# Side-chain changes in a minibinder against a Colletotrichum protein

The starting design is a helical minibinder of 86 residues, set against a helix-turn-helix-domain containing protein from Colletotrichum.

Target sequence: MVSLYNASIPMMLKYLGNLKVILTKAEQHCNAKGLNQEEMIKFRLIEDMRSLDYQVQSISNTSKFLATRVFHAKDTYFPDDETTFPQLQSRVDATVAILAALTPETSSSPNPNPSREEEEQEEDGDREILMETRSMGTFRFTAYSYVIQYACPNFHFHLGSAYCILRHLGVPLTAFDYLDTQRDLFIKAEEEKKPEETSAS

Starting binder sequence: GPLELPPDQRADMRARLEEVAAALRALGADLGEGDPAFVERSMAKIEAHPDLFMDPDNFDRPSFLRELLLGQVPDADALVRYLSRR

This is the structural model for those sequences.
């Protein structure tokens, strides 16, 4: 069974790294084509869907609040005031630092000497997670639903939105810029490592 | 069609909008016919554009207020800066 930590935090770290490369390519594209960077950063695919800067900020907030609400990190305030590619890159770096400070041990329990019952509760995917909001009140999740059903999908929704905005604007991105900038996901299988008996089906 | 918020969510949003109105008045903004009219216009705008406003983490962010106040208050940027100085 993959832990909630191992199902989320390493994935977000990898894709935040991919996002940094995507943003670098966007900035390079603007410079190469003489395009206005602020227009790209404020661009919306449709009038009532928010712009590129919002998508990056939301990727960051989704990651940060996962760290805070589920994995007990101290909260970090972001004023969401980025207007340049370097500022967006700095936001992503700050988000990476928050996630990179987590370990499976520090993330499983806020009590350094937990009782047996506390350890079992912290590992329980049914433990309660509260999302408190000023405008909509408090929403209740399980740890499983928060991580697997909300945070991970929301992270990728906003990253996909950022990707699509940039592709629409002509930034030369491929699926590998989204999935595998480090070339460590799509690994060629050796012939000797795929026995024919496993491929009989 | 327009979103109709559940009664408890509507009440929470109205309370938030009353806080926004008070903050704008403290900054000297002209809300027109006063706080109740501003609150009703704002509720109507939120409910008319759910894709723009109904993000659970959005209500505490400056971008929510910037979109909401556009066309309603001459100095929406002042309120966004006020909320961002935290």
């Amino acid at each position: 069974m993959v832990s909630l930590y191992n199902a989320s935090i390493p994935m977000m770290l990898k894709y935040l790294g991919n996002l940094k490369v995507i943003l670098t390519k966007a900035e390079q594209h603007c410079n190469a084509k003489g395009l206005n960077q602020e227009e790209m950063i404020k661009f919306r695919l449709i009038e009532d869907m928010r712009s590129l800067d919002y998508q990056v900020q939301s990727i960051s907030n989704t990651s940060k609040f996962l760290a805070t609400r589920v994995f007990h990190a101290k909260d970090t305030y972001f004023p969401d005031d980025e207007t340049t590619f370097p500022q967006l890159q700095s936001r992503v770096d700050a988000t990476v630092a928050i996630l990179a400070a987590l370990t499976p041990e520090t993330s499983s329990s806020p009590n350094p000497n937990p009782s047996r019952e506390e350890e079992e509760q912290e590992e329980d995917g049914d433990r309660e997670i509260l999302m408190e909001t000023r405008s909509m009140g408090t929403f209740r999740f399980t740890a499983y639903s928060y991580v697997i059903q909300y945070a991970c999908p929301n992270f990728h929704f906003h990253l996909g939105s950022a990707y699509c905005i940039l592709r629409h604007l002509g930034v030369p991105l491929t699926a590998f810029d989204y999935l595998d900038t480090q070339r460590d996901l799509f690994i060629k299988a050796e012939e000797e490592k795929k026995p024919e008996e496993t491929s009989a089906s | 069609g327009p979103l109709e918020l559940p009664p408890d969510q509507r009440a929470d949003m109205r309370a938030r909008l009353e806080e926004v109105a008070a903050a704008l008045r403290a900054l000297g903004a002209d809300l027109g016919e006063g706080d109740p009219a501003f609150v009703e216009r704002s509720m109507a705008k939120i409910e008319a554009h759910p894709d723009l406003f109904m993000d659970p983490d959005n209500f505490d962010r400056p971008s929510f207020l910037r979109e909401l106040l556009l066309g309603q208050v001459p100095d929406a940027d002042a309120l966004v800066r006020y909320l961002s100085r935290r």

The binder's first helix lies along the target loop carrying Arg134, Ser135 and Met136. A long binder loop crosses the target helix bearing Tyr54, and the binder's third helix meets target Arg44 and Arg50. All structures and outcomes here are computed predictions, untested by experiment. Each candidate is made from, and compared with, the best design so far, called the reference.

## F53L

Problem: What does F53L do in the binder's long loop?

Solution: The candidate ranks lower and is dropped. Binder Phe53 only grazes target Arg50, yet with leucine the complex has no reliable predicted arrangement. So faint a contact does not explain the loss.

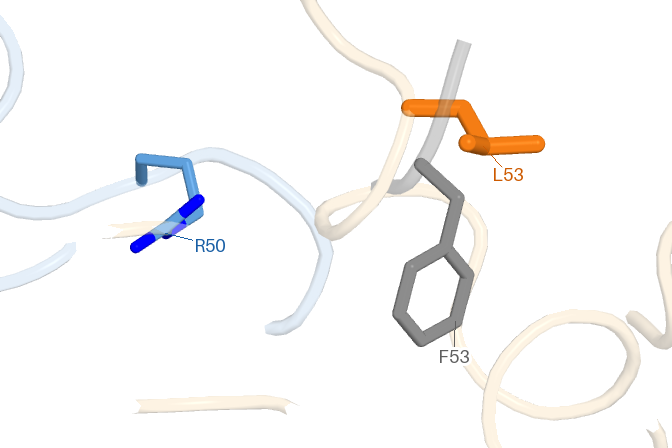
F53L beside target Arg50, with the old side chain gray, the new one orange and target residues blue. Throughout, dashed lines are the polar contacts of just the one model drawn; the text counts only contacts that most of the models share.

## M54I+P62M

Problem: How does M54I+P62M fare, in the loop and third helix?

Solution: Computed binding goes down sharply, so neither change stays. Binder Met54 only brushes target Met136, as binder Pro62 does target Pro79 and Asp80. The candidate's placement is uncertain, perhaps because the changes alter the backbone's preferred shape.

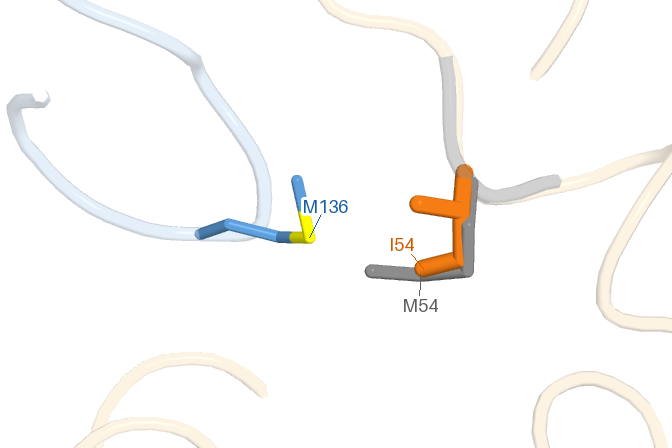
M54I with target Met136.

## E19D+N58L

Problem: What follows from E19D+N58L, in the first helix and loop?

Solution: The pair ranks far worse and is discarded. Binder Glu19 hardly reaches target Arg134, while binder Asn58 rests against target Tyr54. No dependable complex emerges afterwards. Leucine may suit this polar loop badly, but its effect is not isolated.

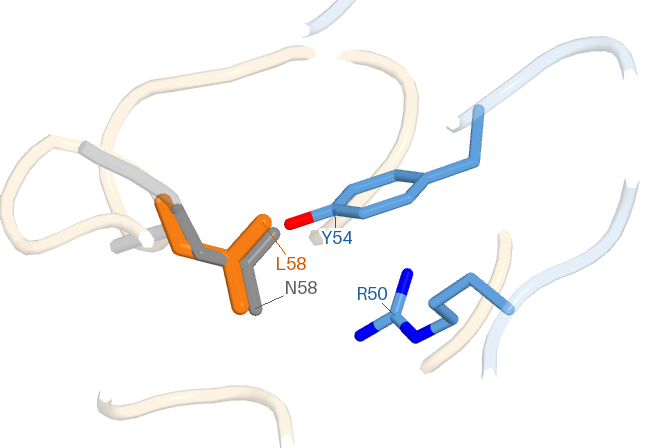
N58L with target Arg50 and Tyr54.

## L52M+E67K

Problem: Where does L52M+E67K, in the loop and third helix, rank?

Solution: Far lower, and the reference stands. Binder Leu52 lies against target Asp48 and Arg50, and binder Glu67 forms a salt bridge with target Arg44. The new contacts are uncertain. Lysine would plausibly repel the arginines, though methionine may share the blame.

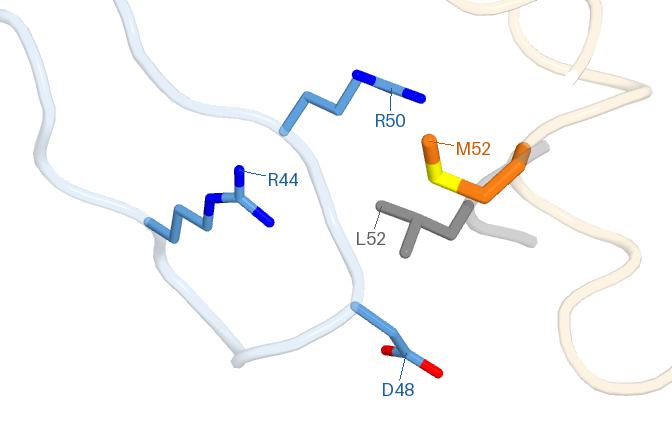
L52M with target Arg44, Asp48 and Arg50.

## R61I

Problem: How does the loop respond to R61I?

Solution: The candidate is a poorer predicted binder and is set aside. Binder Arg61 leans on target Tyr54, hydrogen-bonds to Gln57 and Ser58, and pairs with Asp80. An isoleucine side chain cannot make such polar links, which may be why no clear placement emerges.

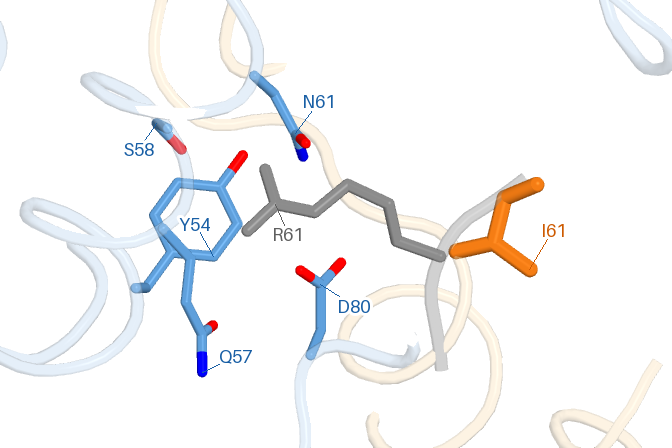
R61I with target Tyr54, Gln57, Ser58, Asn61 and Asp80.

## D60F

Problem: What happens with D60F, one position earlier?

Solution: Computed binding goes far down, so aspartate stays. Binder Asp60 sits against target Arg134, whose charge complements it. Phenylalanine leaves the docking unresolved, possibly because it is both bulky and neutral.

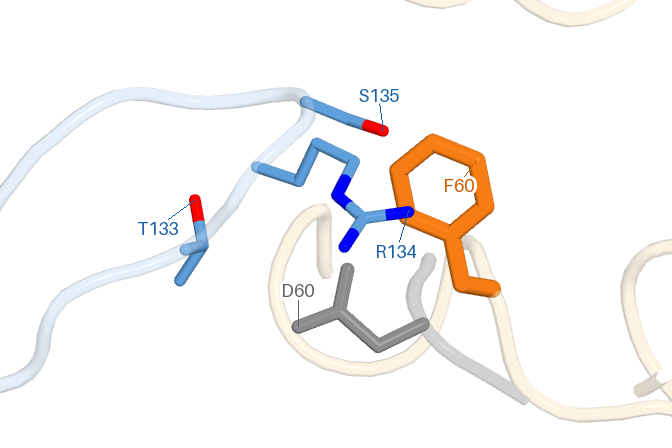
D60F with target Thr133, Arg134 and Ser135.

## D55L+R61L+S84V

Problem: How does D55L+R61L+S84V, spanning the loop and fourth helix, compare?

Solution: It ranks worse and is not kept. Leucines can replace neither binder Asp55's hydrogen bond to target Tyr54 nor binder Arg61's polar links, while binder Ser84 has no lasting target contact. The candidate cannot be placed reliably, and no single change can be blamed.

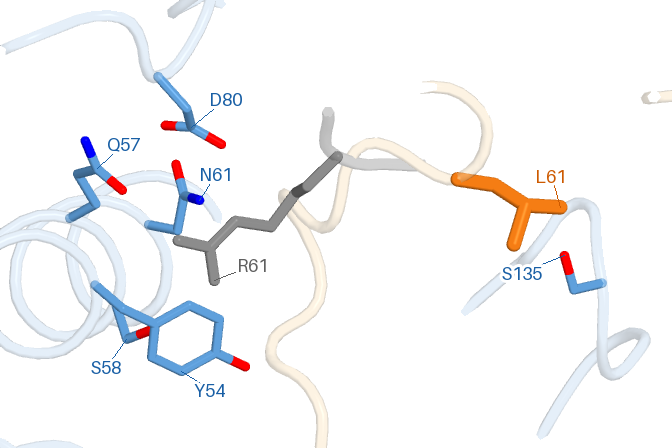
R61L with target Tyr54, Gln57, Ser58 and Asp80.

## Q9F

Problem: What does Q9F do in the first helix?

Solution: Computed binding goes down, and glutamine remains. Binder Gln9 touches target Met136. Aromatic rings often pair well with methionine, but this candidate yields no trustworthy complex, and the contacts do not say why.

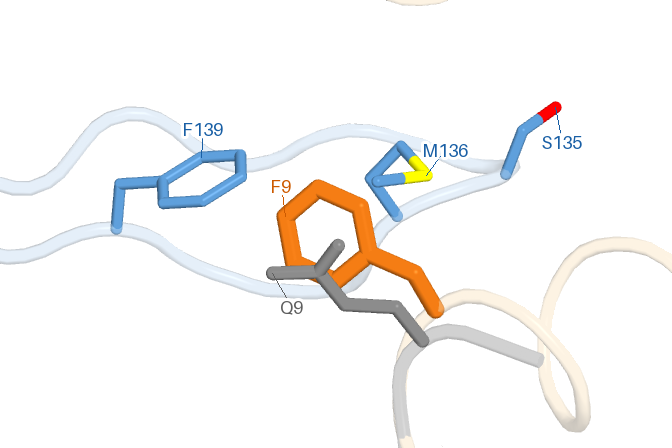
Q9F with target Ser135, Met136 and Phe139.

## E67H

Problem: What is the effect of E67H in the third helix?

Solution: The result is a much poorer predicted binder, so glutamate stays. Binder Glu67 pairs with target Arg44 and lies against Arg50, whereas histidine leaves the placement uncertain. Together with the lysine candidate, this suggests that the arginines favor a negative partner.

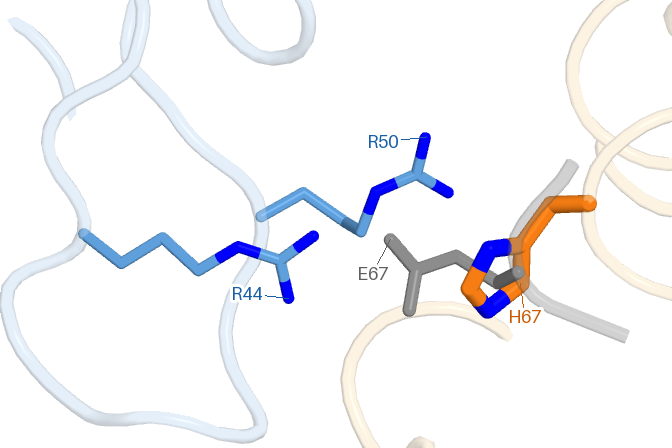
E67H with target Arg44 and Arg50.

## F59W

Problem: How does F59W, a larger ring in the loop, fare?

Solution: It ranks higher and becomes the reference. Binder Phe59 touches target Ser135 and Met136. Trp59 keeps Met136, reaches target Thr133 and Phe139, and hydrogen-bonds through its backbone to Ser135, which also gains a bond from binder Arg16. The broader ring probably covers this largely nonpolar patch more fully.

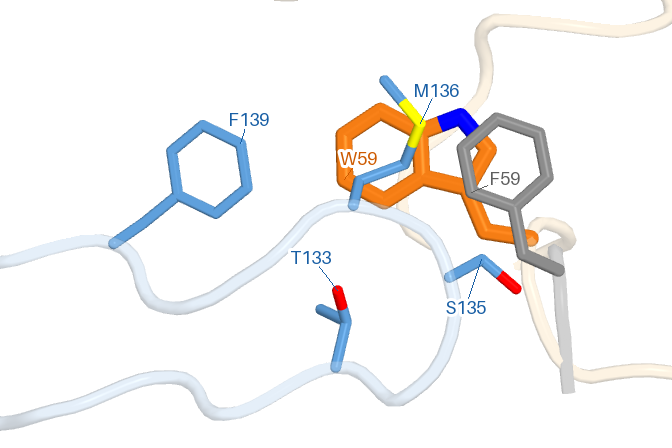
F59W with target Thr133, Ser135, Met136 and Phe139.

## D55N

Problem: What comes of D55N in the loop?

Solution: The candidate ranks far lower and is dropped. Binder Asp55 hydrogen-bonds to target Tyr54, and with asparagine no convincing complex is predicted. The two are similar in size, so the charge or an accepting oxygen probably matters.

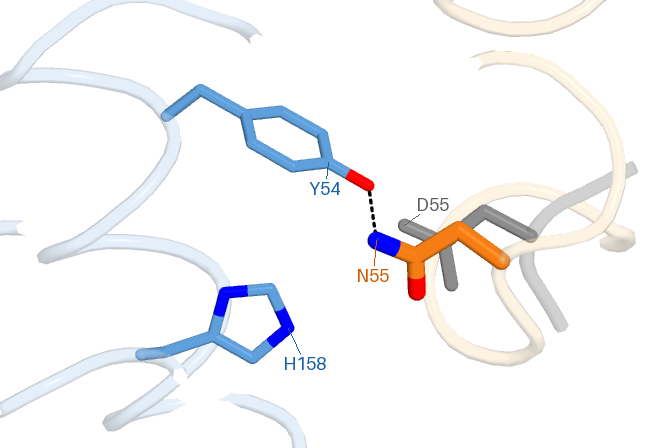
D55N with target Tyr54 and His158.

## D12P+L52F+S84N

Problem: Where does D12P+L52F+S84N, across two helices and the loop, stand?

Solution: Computed binding goes down steeply, and the reference holds. Binder Asp12 touches target Met136, binder Leu52 meets target Asp48 and Arg50, and binder Ser84 has no steady partner. The new arrangement is unresolved. Proline may disrupt the first helix, or phenylalanine may crowd its site.

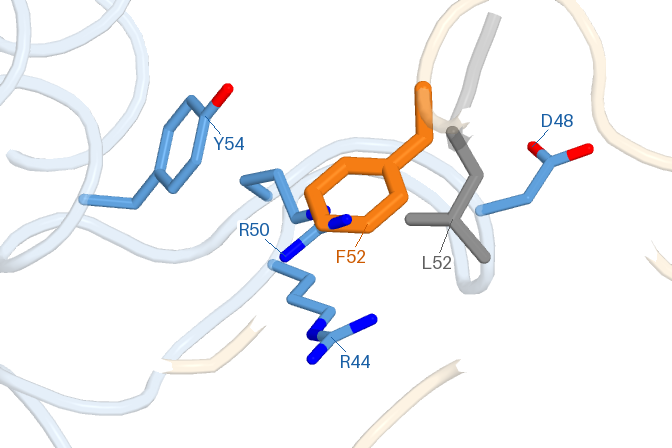
L52F with target Arg44, Asp48, Arg50 and Tyr54.

## R61E+R66K

Problem: What does R61E+R66K do where the loop meets the third helix?

Solution: The candidate is a better predicted binder, and both changes carry forward. Binder Glu61 trades arginine's contacts for a salt bridge with target Lys64 and packing against Phe65, despite sitting near the like-charged target Asp80. Binder Lys66 hydrogen-bonds to Asp80's backbone, where Arg66 has no lasting contact.

Nearby, binder Asp57 adds contacts with target Thr62 and Tyr150, and binder Asn58 gains a hydrogen bond to target Tyr54. The loop seems to seat more closely, though neither change can be credited alone.

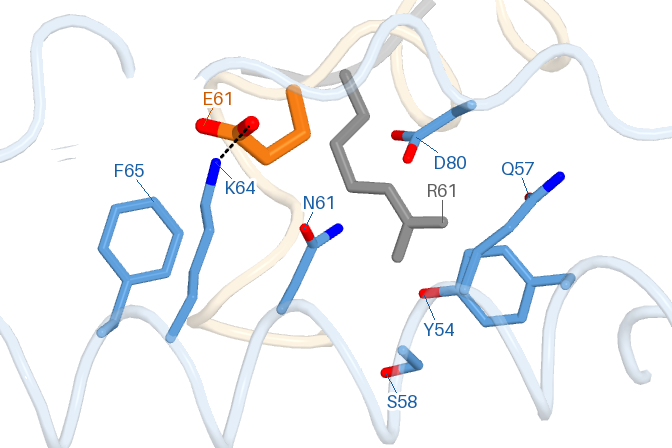
R61E with target Tyr54, Lys64, Phe65 and Asp80.

## D12N+R16Y+S84V

Problem: How does D12N+R16Y+S84V, in the first and fourth helices, compare?

Solution: Computed binding goes up, making this the reference. Binder Asn12 still touches target Met136 but loses aspartate's hydrogen bond to the backbone of target Gly137. Binder Tyr16 lies on target Arg134 and Ser135 as Arg16 does, without the positive charge. Binder Val84, like serine, only skims target Tyr77, and binder Asp57 gains contact with target Asn61. Reduced repulsion from Arg134 is a plausible cause, but it is not isolated.

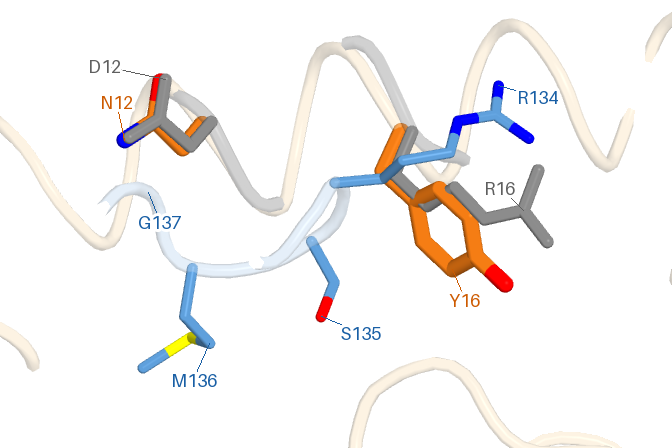
D12N and R16Y with target Arg134, Ser135, Met136 and Gly137.

## N58D+D60A+S63A

Problem: What follows from N58D+D60A+S63A, in the loop and third helix?

Solution: It ranks far worse and is not adopted. Binder Asp58 keeps target Tyr54 and gains a salt bridge with Arg50, but loses asparagine's hydrogen bonds to target Ser58 and Asn61. Binder Ala60 touches target Phe65, giving up aspartate's bonds to Arg134 and Ser135. Binder Ala63 loses serine's hold on target Asp80. The thinner hydrogen-bond network probably outweighs the gains, although each change's share is unknown.

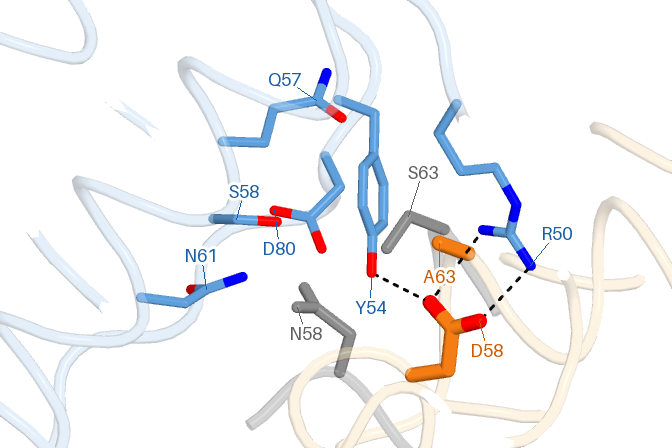
S63A and N58D with target Arg50, Tyr54, Ser58, Asn61 and Asp80.

## Y16W+W59Q

Problem: How does Y16W+W59Q, in the first helix and loop, fare?

Solution: This is a far poorer predicted binder, so the reference remains. Binder Trp16 keeps tyrosine's contacts with target Arg134 and Ser135. Binder Gln59 touches target Thr133 and Met136 and hydrogen-bonds to Ser135, but loses tryptophan's contact with Phe139. That lost aromatic packing is the likelier cause, though neither change is tested alone.

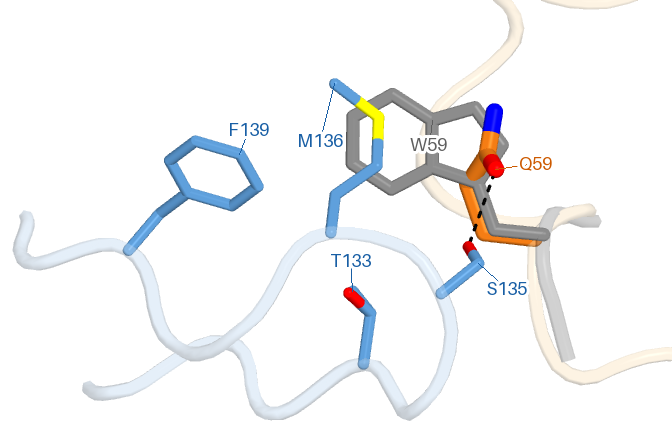
W59Q with target Thr133, Ser135, Met136 and Phe139.

## The resulting design and what the target favors

The best design carries D12N+R16Y+F59W+R61E+R66K+S84V. It ranks far higher than the start, and its interface is predicted with confidence.

Final binder sequence: GPLELPPDQRANMRAYLEEVAAALRALGADLGEGDPAFVERSMAKIEAHPDLFMDPDNWDEPSFLKELLLGQVPDADALVRYLVRR

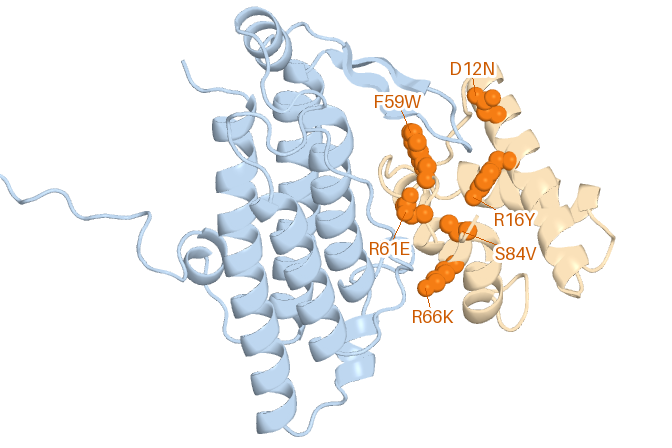
The whole final complex, with the target pale blue, the binder pale orange and side chains that differ from the start as orange spheres.

The binder's long loop carries much of the modelled interface. There the predictions favor a large aromatic side chain at position 59, against target Met136 and Phe139, with polar residues around it. Binder Asp55 and Asn58 bond to target Tyr54 and Ser58, binder Asp57 pairs with target Arg69, and binder Asp60 holds the target loop at Arg134 and Ser135.

The predictions also favor acids facing the target's positive residues: binder Glu67 at Arg44 and Arg50, and binder Glu61, introduced together with Lys66, at target Lys64. Binder Ser63 and Lys66 supply hydrogen bonds to target Asp80, and the favored first helix presents neutral Tyr16 to target Arg134.

They disfavor removing the negative charge at binder positions 55, 60 or 67, placing an aliphatic side chain at 61 or phenylalanine at 9, and shrinking Phe53 to leucine. Replacing binder Leu52, Asn58, Pro62 or Ser63 also looks risky, though that evidence comes only from combined changes.